The target is a GCN5 N-acetyltransferase from Paenibacillaceae.

Target sequence: MSSLHYFPMTEDYASIIAKWTYDEPYSLYSMDGDEDTIAEFMNGDYFYALDNDNVLIGYICTGNSARVPGGYDIGIYHHDTYIDFGLGLHPEFTGKGMGSGFVTSSLEFIRERYQVTDIQLVVATFNERAIKVYERAGFVKGPLFQSKVGDQDIDFIVMRYSMQA

Starting nanobody, numbered sequentially along the chain: EVQLLESGGGEVQPGGSLRLSCAASGFDISRKDVSWYRQAPGKQREWVSTIFSSGSTLYAESVKGRFTISRDNAKNTLYLQMSSLRAEDTAVYYCAKLSPPGGPHGQSVSSWGQGTLVTVKP

In silico complex, binder last:
């Protein structure tokens, strides 16, 4: 994978990303293109990633935007222990082996930008593809928990990464 | 601009009742998932209850049967009716707007209120 470059989210890229949809079983991650969704991407927590040819590869987020409601109940969100992380790969690139490079590049960016060594994410347990990608990148499985998405109970697993400074 | 303004906190005896209010602006409360959270001194913020845009409700096990979440769509206001209060319910209570479904985790908390303190005397 070529080098990736990360930029603070813009309204133009937010508008593009907010329309992304994913095929089953990954429709949980699909978005509606609405102005509220665009405003979410413009909240200051998000970056988009381009390759050397300026192709949009994906987005990342940190902090509150990477936290799910059910995680608060089991006490996994600690400001002084881990930075919380989320990402989304462009739908056209999913299932094509690009996930590992995107995750690795994103971890390097987070380390440099936030001066941190400990990263936490949550991932739906049905997303076995993403879990394998995170494990190969060095994330270790943690607690299981449930969180609502809309009216649905979704099972999540915590995954944690500690990188060398 | 989204704003969430909590009120109704105060001191109460064990077994007592309070009603918290959260006045919402910048969005239509009837069309979003909205929640109450609480944070006791020295503890993590924990989820209390959610009312979904559909009108369905969900409660943390620790408050089931004692707390009721509701909304008044005409006033754009979220409520938490608390009864049978216990010392462990002492916390700052926050209302929250959940993000639209989708994105990296399906749903997150997009906006927080400033909080209102509830103190249940020992």
């Amino acid at each position: 994978m070529s080098s990736l470059h990360y930029f603070p989210m813009t309204e133009d890229y937010a508008s593009i990303i907010a329309k992304w949809t994913y095929d089953e079983p990954y429709s949980l991650y699909s978005m509606d293109g609405d102005e509220d969704t665009i405003a979410e991407f413009m909240n200051g927590d998000y970056f988009y990633a381009l390759d050397n040819d300026n192709v949009l590869i994906g987005y990342i987020c940190t902090g509150n935007s990477a936290r799910v409601p059910g995680g608060y109940d089991i006490g996994i969100y600690h400001h002084d222990t881990y930075i919380d992380f989320g990402l989304g790969l462009h739908p056209e690139f999913t299932g094509k082996g690009m996930g590992s490079g995107f995750v690795t590049s994103s971890l390097e960016f987070i380390r440099e930008r936030y001066q941190v060594t400990d990263i936490q994410l949550v991932v739906a347990t049905f997303n076995e593809r993403a879990i394998k990608v995170y494990e190969r990148a060095g994330f270790v499985k943690g607690p299981l928990f449930q969180s609502k998405v809309g009216d649905q109970d979704i099972d999540f697993i915590v995954m944690r990464y500690s990188m060398q400074a | 601009e989204v704003q969430l303004l909590e009120s109704g906190g105060g001191e109460v005896q064990p077994g007592g009742s309070l009603r918290l209010s959260c006045a919402a602006s910048g969005f239509d409360i009837s069309r979003k998932d909205v929640s109450w959270y609480r944070q006791a001194p020295g503890k993590q913020r924990e989820w209390v209850s959610t009312i979904f845009s559909s009108g369905s409700t969900l409660y943390a096990e620790s408050v089931k049967g004692r707390f009721t979440i509701s909304r008044d769509n005409a006033k754009n206001t979220l409520y938490l009716q608390m009864s049978s209060l216990r010392a462990e319910d002492t916390a700052v209570y926050y209302c929250a707007k959940l993000s639209p479904p989708g994105g990296p985790h399906g749903q997150s908390v997009s906006s927080w209120g400033q909080g209102t303190l509830v103190t249940v005397k020992p």

All structures and binding changes here are computed predictions, not laboratory measurements.

## Mutant 1: positions 99, 102 and 106

Ser99 to Trp, Gly102 to Gln and Gly106 to Tyr, all in the binder's CDR3, give a mutant predicted to bind worse. In the starting design, Ser99 rests against target Glu40, Gly102 skims target Leu28 through Met31, and Gly106 grazes target Leu28 and Val149. The mutant cannot be placed reliably. Added bulk may disturb the loop, but no single mutation can be blamed. The starting design remains the template, the best design so far, on which each mutant is built.

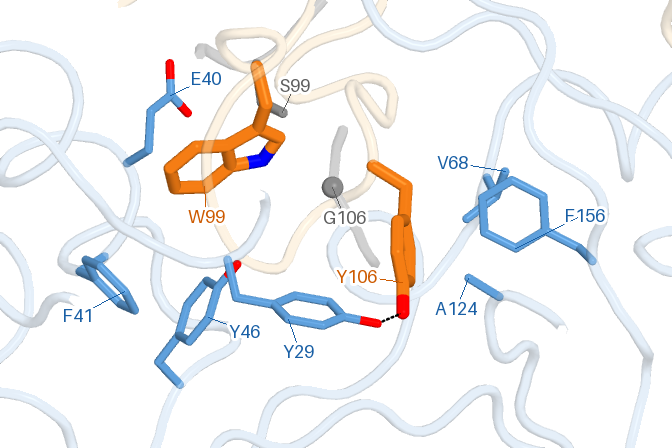
Gly106 to Tyr and Ser99 to Trp, with old side chains in gray, new ones in orange, and target residues including Tyr29, Glu40 and Val68 in blue. The close-ups each come from a single predicted structure, whose polar contacts are dashed; the discussion ignores those that don't recur across predictions.

## Mutant 2: positions 100, 105 and 107

Pro100 to Asp, His105 to Asp and Gln107 to Phe in CDR3 are together predicted to be very harmful. The template's Pro100 lies against target Asp36, its His105 hydrogen-bonds to the target backbone at Ala66, Phe85 and Val122, and its Gln107 does so at Gly150. No dependable complex emerges for the mutant. Plausibly, Asp100 is repelled by the target's acid, while Asp105 and Phe107 lack the side-chain donors for those bonds.

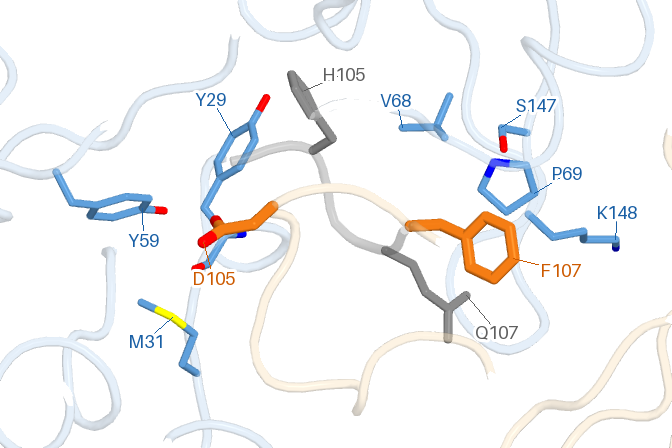
His105 to Asp and Gln107 to Phe, overlaid on the template's pose near target Tyr29, Tyr59, Val68 and Lys148.

## Mutant 3: position 52

With Phe52 to Tyr in CDR2, the nanobody is predicted to bind better. The ring keeps its contact with target Gly150 but leaves target Lys148. Elsewhere, binder Lys32 and Pro100 settle against target Asp36 and Glu40 respectively, and the backbone of binder Trp47 hydrogen-bonds to target Asp73. The new hydroxyl has no evident partner, so the benefit may come from a shift in seating. Tyr52 joins the template.

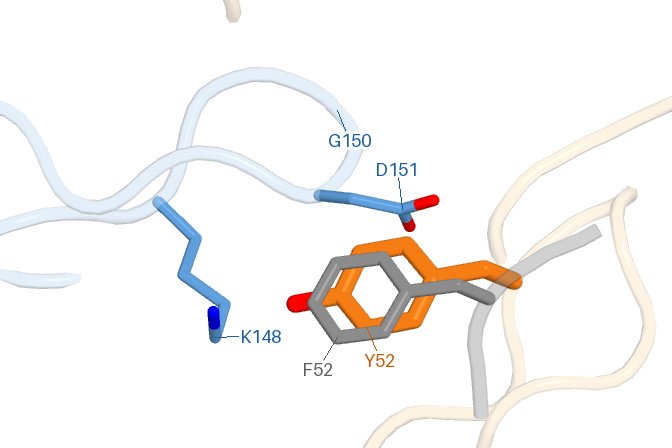
Phe52 to Tyr beside target Lys148, Gly150 and Asp151.

## Mutant 4: positions 103, 106 and 109

A mutant combining Gly103 to Met, Gly106 to His and Val109 to Lys is predicted to bind far worse. The template's Gly103 and Val109 form backbone-to-backbone hydrogen bonds with target Tyr29 and Arg67 respectively, and Val109 also nestles against target Pro69 and Tyr72. The mutant's placement is uncertain. Replacing glycines may reshape CDR3, and a long, charged lysine may fit poorly against those rings.

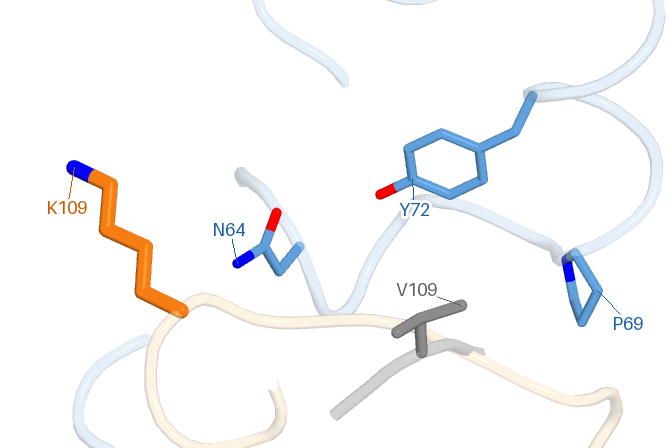
Val109 to Lys, overlaid on the template's pose near target Asn64, Pro69 and Tyr72.

## Mutant 5: position 110

Ser110 to Arg, near the end of CDR3, is predicted to be very harmful. Serine only brushes target Glu40, whereas arginine forms a salt bridge with it and reaches target Asn43. Binder Trp47 and Tyr52 gain contacts too. However, binder Ser108 leaves target Ser65, and binder Val109 loses its backbone bond to target Arg67. The salt bridge seems not to repay the disturbance to the neighboring loop.

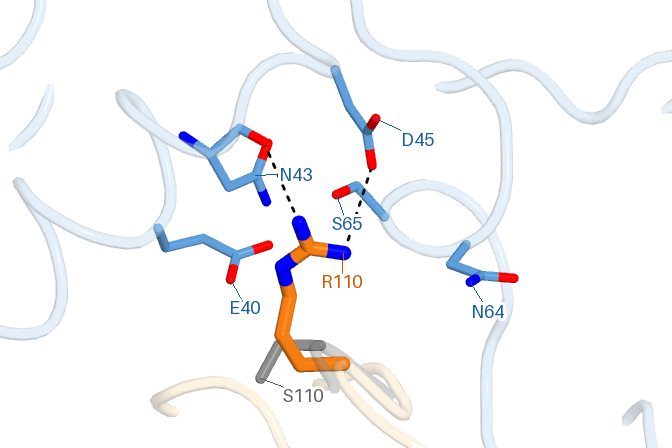
Ser110 to Arg with target Glu40, Asn43 and Ser65.

## Mutant 6: position 110

The Ser110 to Met mutant is predicted to bind far worse. Serine's light touch on target Glu40 gives way to a complex too uncertain to interpret. Since both a charged and a neutral long side chain fare badly, size is a likelier cause than charge. The template keeps Ser110.

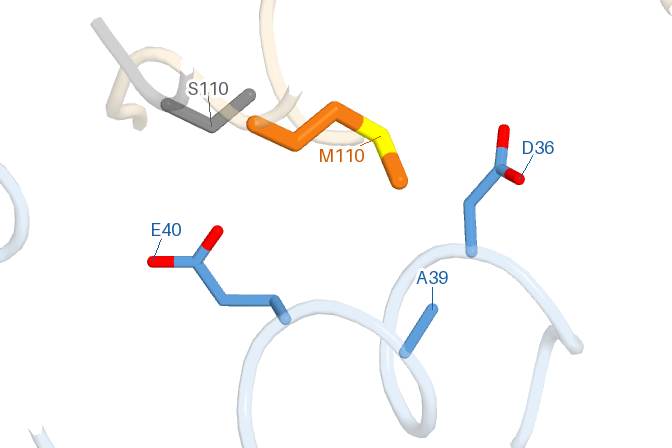
Ser110 to Met near target Asp36, Ala39 and Glu40.

## Mutant 7: positions 97, 107 and 110

Combining Lys97 to His, Gln107 to Met and Ser110 to His is predicted to be very harmful. The template's Lys97 and Ser110 sit at the fringe of target Glu40, while its Gln107 contacts target Val149 and bonds to the backbone of target Gly150. Methionine cannot donate that bond, and histidine enlarges position 110. Either could matter, but the mutant has no trustworthy structure to check against.

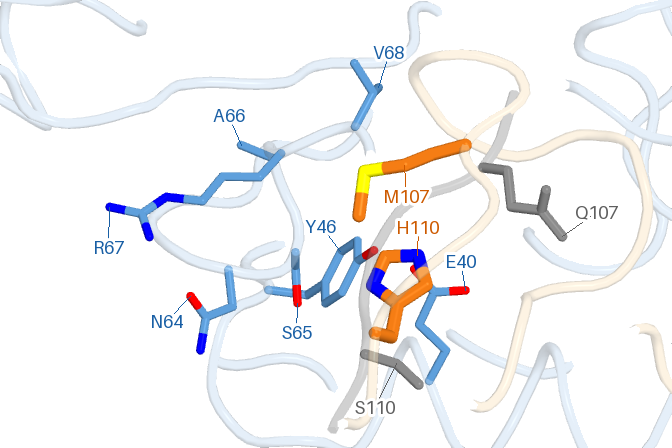
Gln107 to Met and Ser110 to His with target Glu40 and Asn64 through Val68.

## Mutant 8: position 98

With Leu98 to Gly in CDR3, the binder is predicted to bind far worse. Leucine leans on target Pro69, and without it the nanobody finds no well-defined position. Glycine removes that nonpolar contact and probably loosens the base of the loop as well.

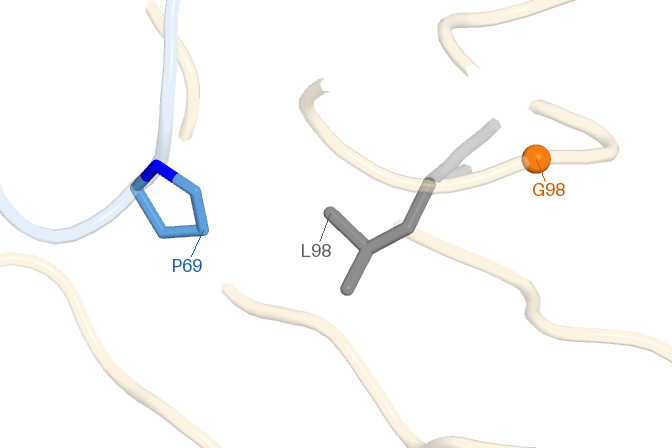
Leu98 to Gly beside target Pro69.

## Mutant 9: position 98

Leu98 to Tyr is predicted to be helpful. Tyrosine contacts target Pro69 as leucine does, and binder Tyr52 gains a contact with target Asp151. Aromatic rings often stack well on proline, which may contribute, although the contacts change too little to establish this. Tyr98 is carried forward.

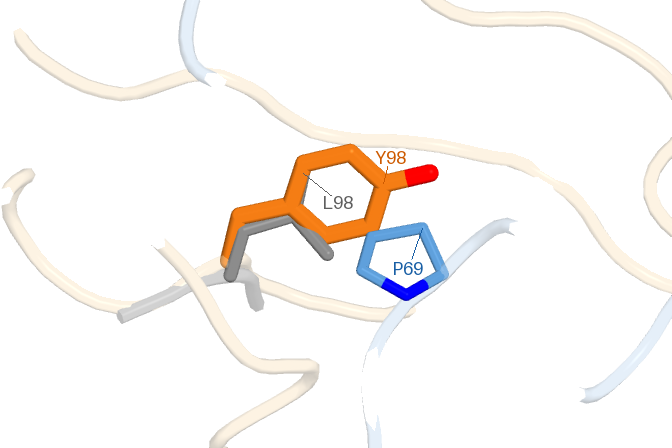
Leu98 to Tyr next to target Pro69.

## Mutant 10: position 109

The Val109 to Thr mutant is predicted to bind better. Threonine has nearly valine's shape, and it preserves both the backbone pairing with target Arg67 and the fit against target Pro69 and Tyr72. Its hydroxyl adds hydrogen bonds to that same Arg67 backbone and to Tyr72, which binder Arg45 now touches too. The gain likely comes from satisfying polar groups without adding bulk. This mutant becomes the template.

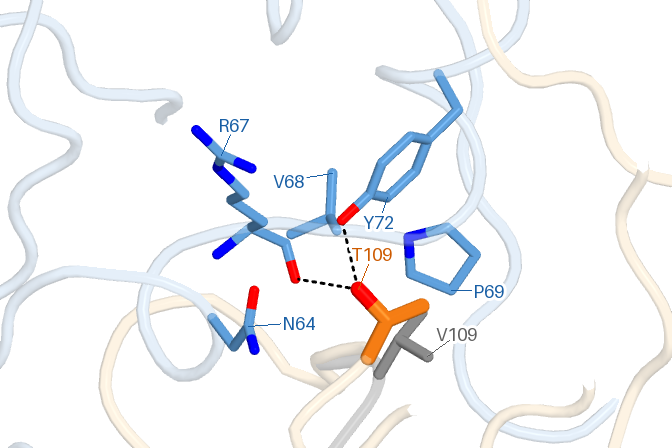
Val109 to Thr among target Arg67, Pro69 and Tyr72.

## Mutant 11: position 100

Pro100 to Thr is predicted to be harmless, leaving binding about the same. Proline sits against target Asp36 and Glu40, while threonine only grazes these and target Asp32 and Thr37. Neither the rigid ring nor its closer contact appears essential. With no advantage to the mutation, the template keeps Pro100.

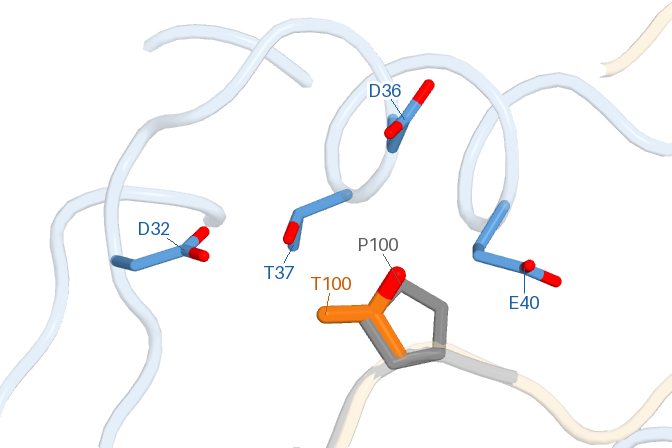
Pro100 to Thr near target Asp32, Asp36, Thr37 and Glu40.

## Mutant 12: positions 32, 103 and 106

Lys32 to Ser in CDR1, together with Gly103 to Tyr and Gly106 to Ser in CDR3, is predicted to be very harmful. The template's Lys32 forms a salt bridge with target Asp36, which serine cannot replace. Larger residues at the glycines could also upset the backbone bond from binder position 103 to target Tyr29. Both explanations are tentative, since the mutant's binding mode is unresolved.

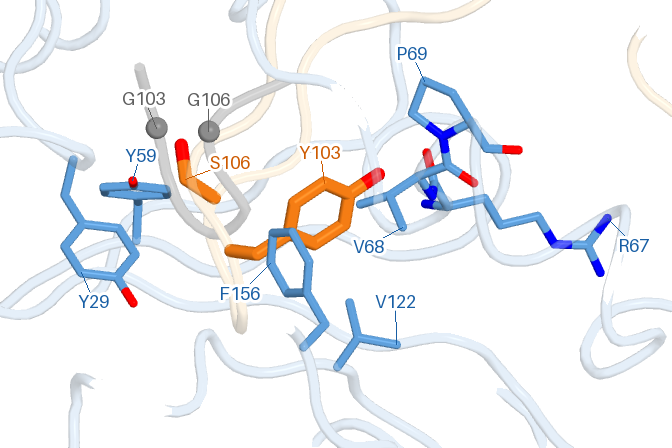
Gly103 to Tyr and Gly106 to Ser, overlaid on the template's pose near target Tyr29, Tyr59 and Val68.

## Mutant 13: position 98

With Tyr98 to Leu, the nanobody is predicted to bind worse. Tyrosine lies firmly against target Pro69, whereas leucine now scarcely reaches it. This agrees with mutant 9 and suggests that the preference for tyrosine holds with Thr109 present. Tyr98 stays.

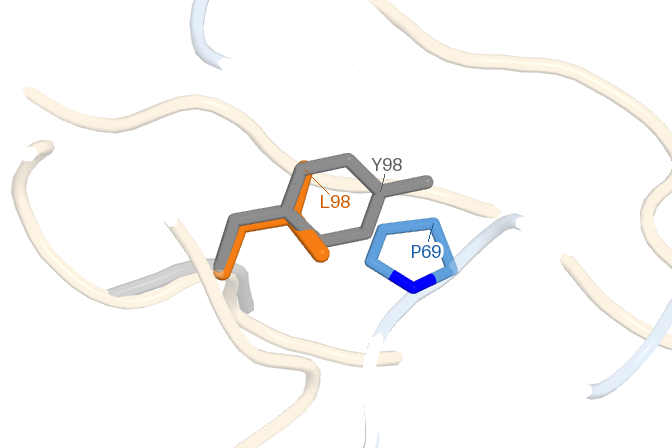
Tyr98 to Leu beside target Pro69.

## Mutant 14: position 98

Tyr98 to Phe is predicted to be very harmful. Only a hydroxyl is removed from the ring that meets target Pro69, yet the complex can no longer be modelled with confidence. An aromatic ring alone is apparently insufficient. The contacts do not explain this: the hydroxyl shows no bond to the target, and leucine, which also lacks it, costs less.

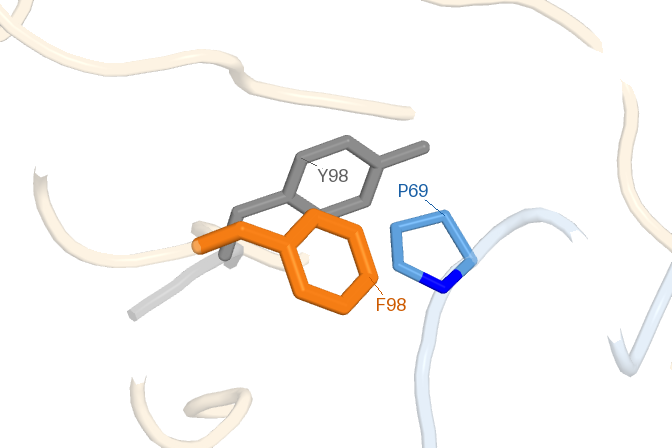
Tyr98 to Phe with target Pro69.

## Mutant 15: positions 32, 58 and 100

Lys32 to Arg, Leu58 to Asp and Pro100 to Thr, one in each CDR, yield a mutant predicted to bind better. Arg32 keeps the salt bridge with target Asp36. Asp58 has only marginal contact with target Lys148, which leucine rests against, though their opposite charges may attract. Thr100 fits against target Asp36, Thr37 and Glu40 and hydrogen-bonds to Thr37. Since Thr100 alone makes little difference, the gain presumably needs at least one of the other mutations. All three enter the template.

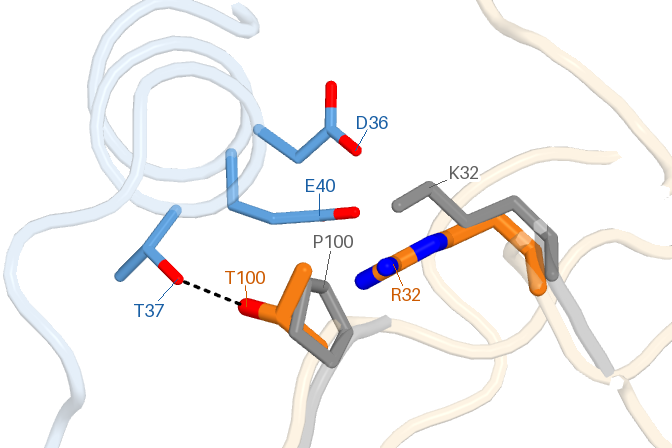
Pro100 to Thr and Lys32 to Arg with target Asp36, Thr37 and Glu40.

## Mutant 16: positions 97, 102 and 103

Together, Lys97 to Arg, Gly102 to Ser and Gly103 to Tyr are predicted to be very harmful. Arg97 retains the salt bridge that Lys97 now makes with target Glu40, and Ser102 meets target Tyr59. Tyr103 lies among target Tyr22, Tyr26 and Tyr29, its backbone bond moving from target Tyr29 to Gly88. Meanwhile, binder Arg32 loses its salt bridge, binder Tyr37 its bond to the target's Pro69 backbone, and binder Thr100 its contact with Glu40. The new contacts seem to come at the price of shifting the wider interface.

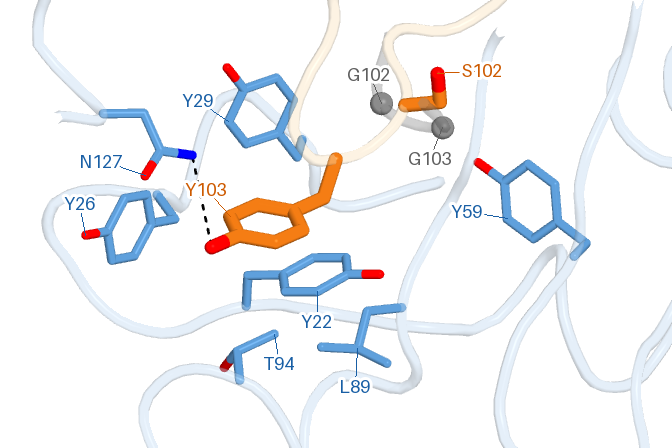
Gly103 to Tyr and Gly102 to Ser near target Tyr22, Tyr26, Tyr29 and Tyr59, with the template overlaid on the mutant's pose.

## Mutant 17: position 104

The Pro104 to Ala mutant is predicted to bind far worse. This CDR3 proline fits against Tyr59, Gly86 and Leu87 in the target's strands, while alanine just brushes target Tyr29 and Leu87. Binder Ser99 and Pro101 gain contacts with target Glu40, but binder Arg31 loses a salt bridge with target Asp36, and binder Thr100 pulls away from Asp36 and Thr37. Proline probably both fills this site and holds the loop in shape.

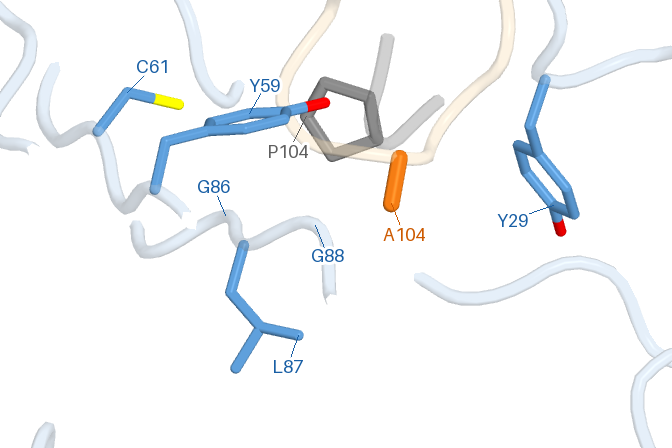
Pro104 to Ala among target Tyr29, Tyr59, Gly86 and Leu87.

## Mutant 18: position 109

Thr109 to Tyr is predicted to be very harmful. Threonine's interactions with target Arg67, Pro69 and Tyr72 disappear, and tyrosine finds no consistent partner. Binder Tyr37 also loses its hold on Pro69 and Tyr72, and new hydrogen bonds from binder Ser99 and His105 do not appear to compensate. The ring is probably too large for a site that accepts valine and prefers threonine.

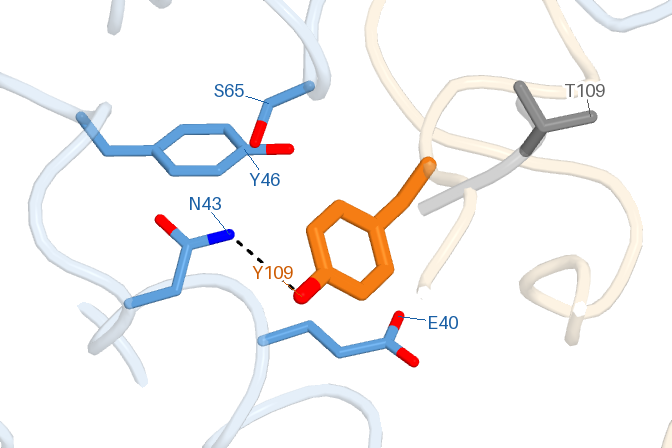
Thr109 to Tyr near target Glu40, Asn43, Tyr46 and Ser65, with the template overlaid on the mutant's pose.

## The best design and what the target favors

Mutant 15 is the best of the series and is predicted to bind far better than the starting design, in a confidently modelled complex. It carries Lys32 to Arg, Phe52 to Tyr, Leu58 to Asp, Leu98 to Tyr, Pro100 to Thr and Val109 to Thr.

Its sequence: EVQLLESGGGEVQPGGSLRLSCAASGFDISRRDVSWYRQAPGKQREWVSTIYSSGSTDYAESVKGRFTISRDNAKNTLYLQMSSLRAEDTAVYYCAKYSTPGGPHGQSTSSWGQGTLVTVKP

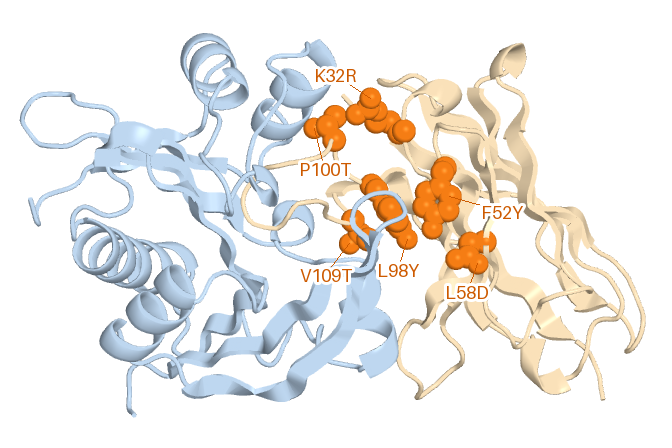
The whole final complex, with the target in pale blue, the binder in pale orange and side chains that differ from the start as orange spheres.

The predictions favor a CDR3 that closely follows the target's backbone. Single mutations support proline at binder position 104, against the target's strands, and a compact, hydrogen-bonding threonine at 109, beside target Arg67 and Tyr72. They also favor a small serine at 110 and tyrosines at 98 and 52, facing target Pro69 and Gly150 respectively. Binder Gly103, His105 and Gln107 bond to the target's backbone and look worth keeping, although they are only mutated in combinations.

The target's acidic patch of Asp34, Asp36 and Glu40 appears to suit positive side chains, supplied by binder Arg31, Arg32 and Lys97. The choice of Arg32, Asp58 and Thr100 is supported only as a set. The binder's framework adds Tyr37, Arg45 and Trp112 around target Tyr72, none of them tested by mutation.

The predictions disfavor long or bulky side chains at binder positions 109 and 110, alanine at 104, and glycine or phenylalanine at 98. Every combination that replaces Gly102, Gly103 or Gly106 is also predicted to bind worse. Even a new salt bridge or aromatic contact appears to be a poor trade when it displaces hydrogen bonds already in place.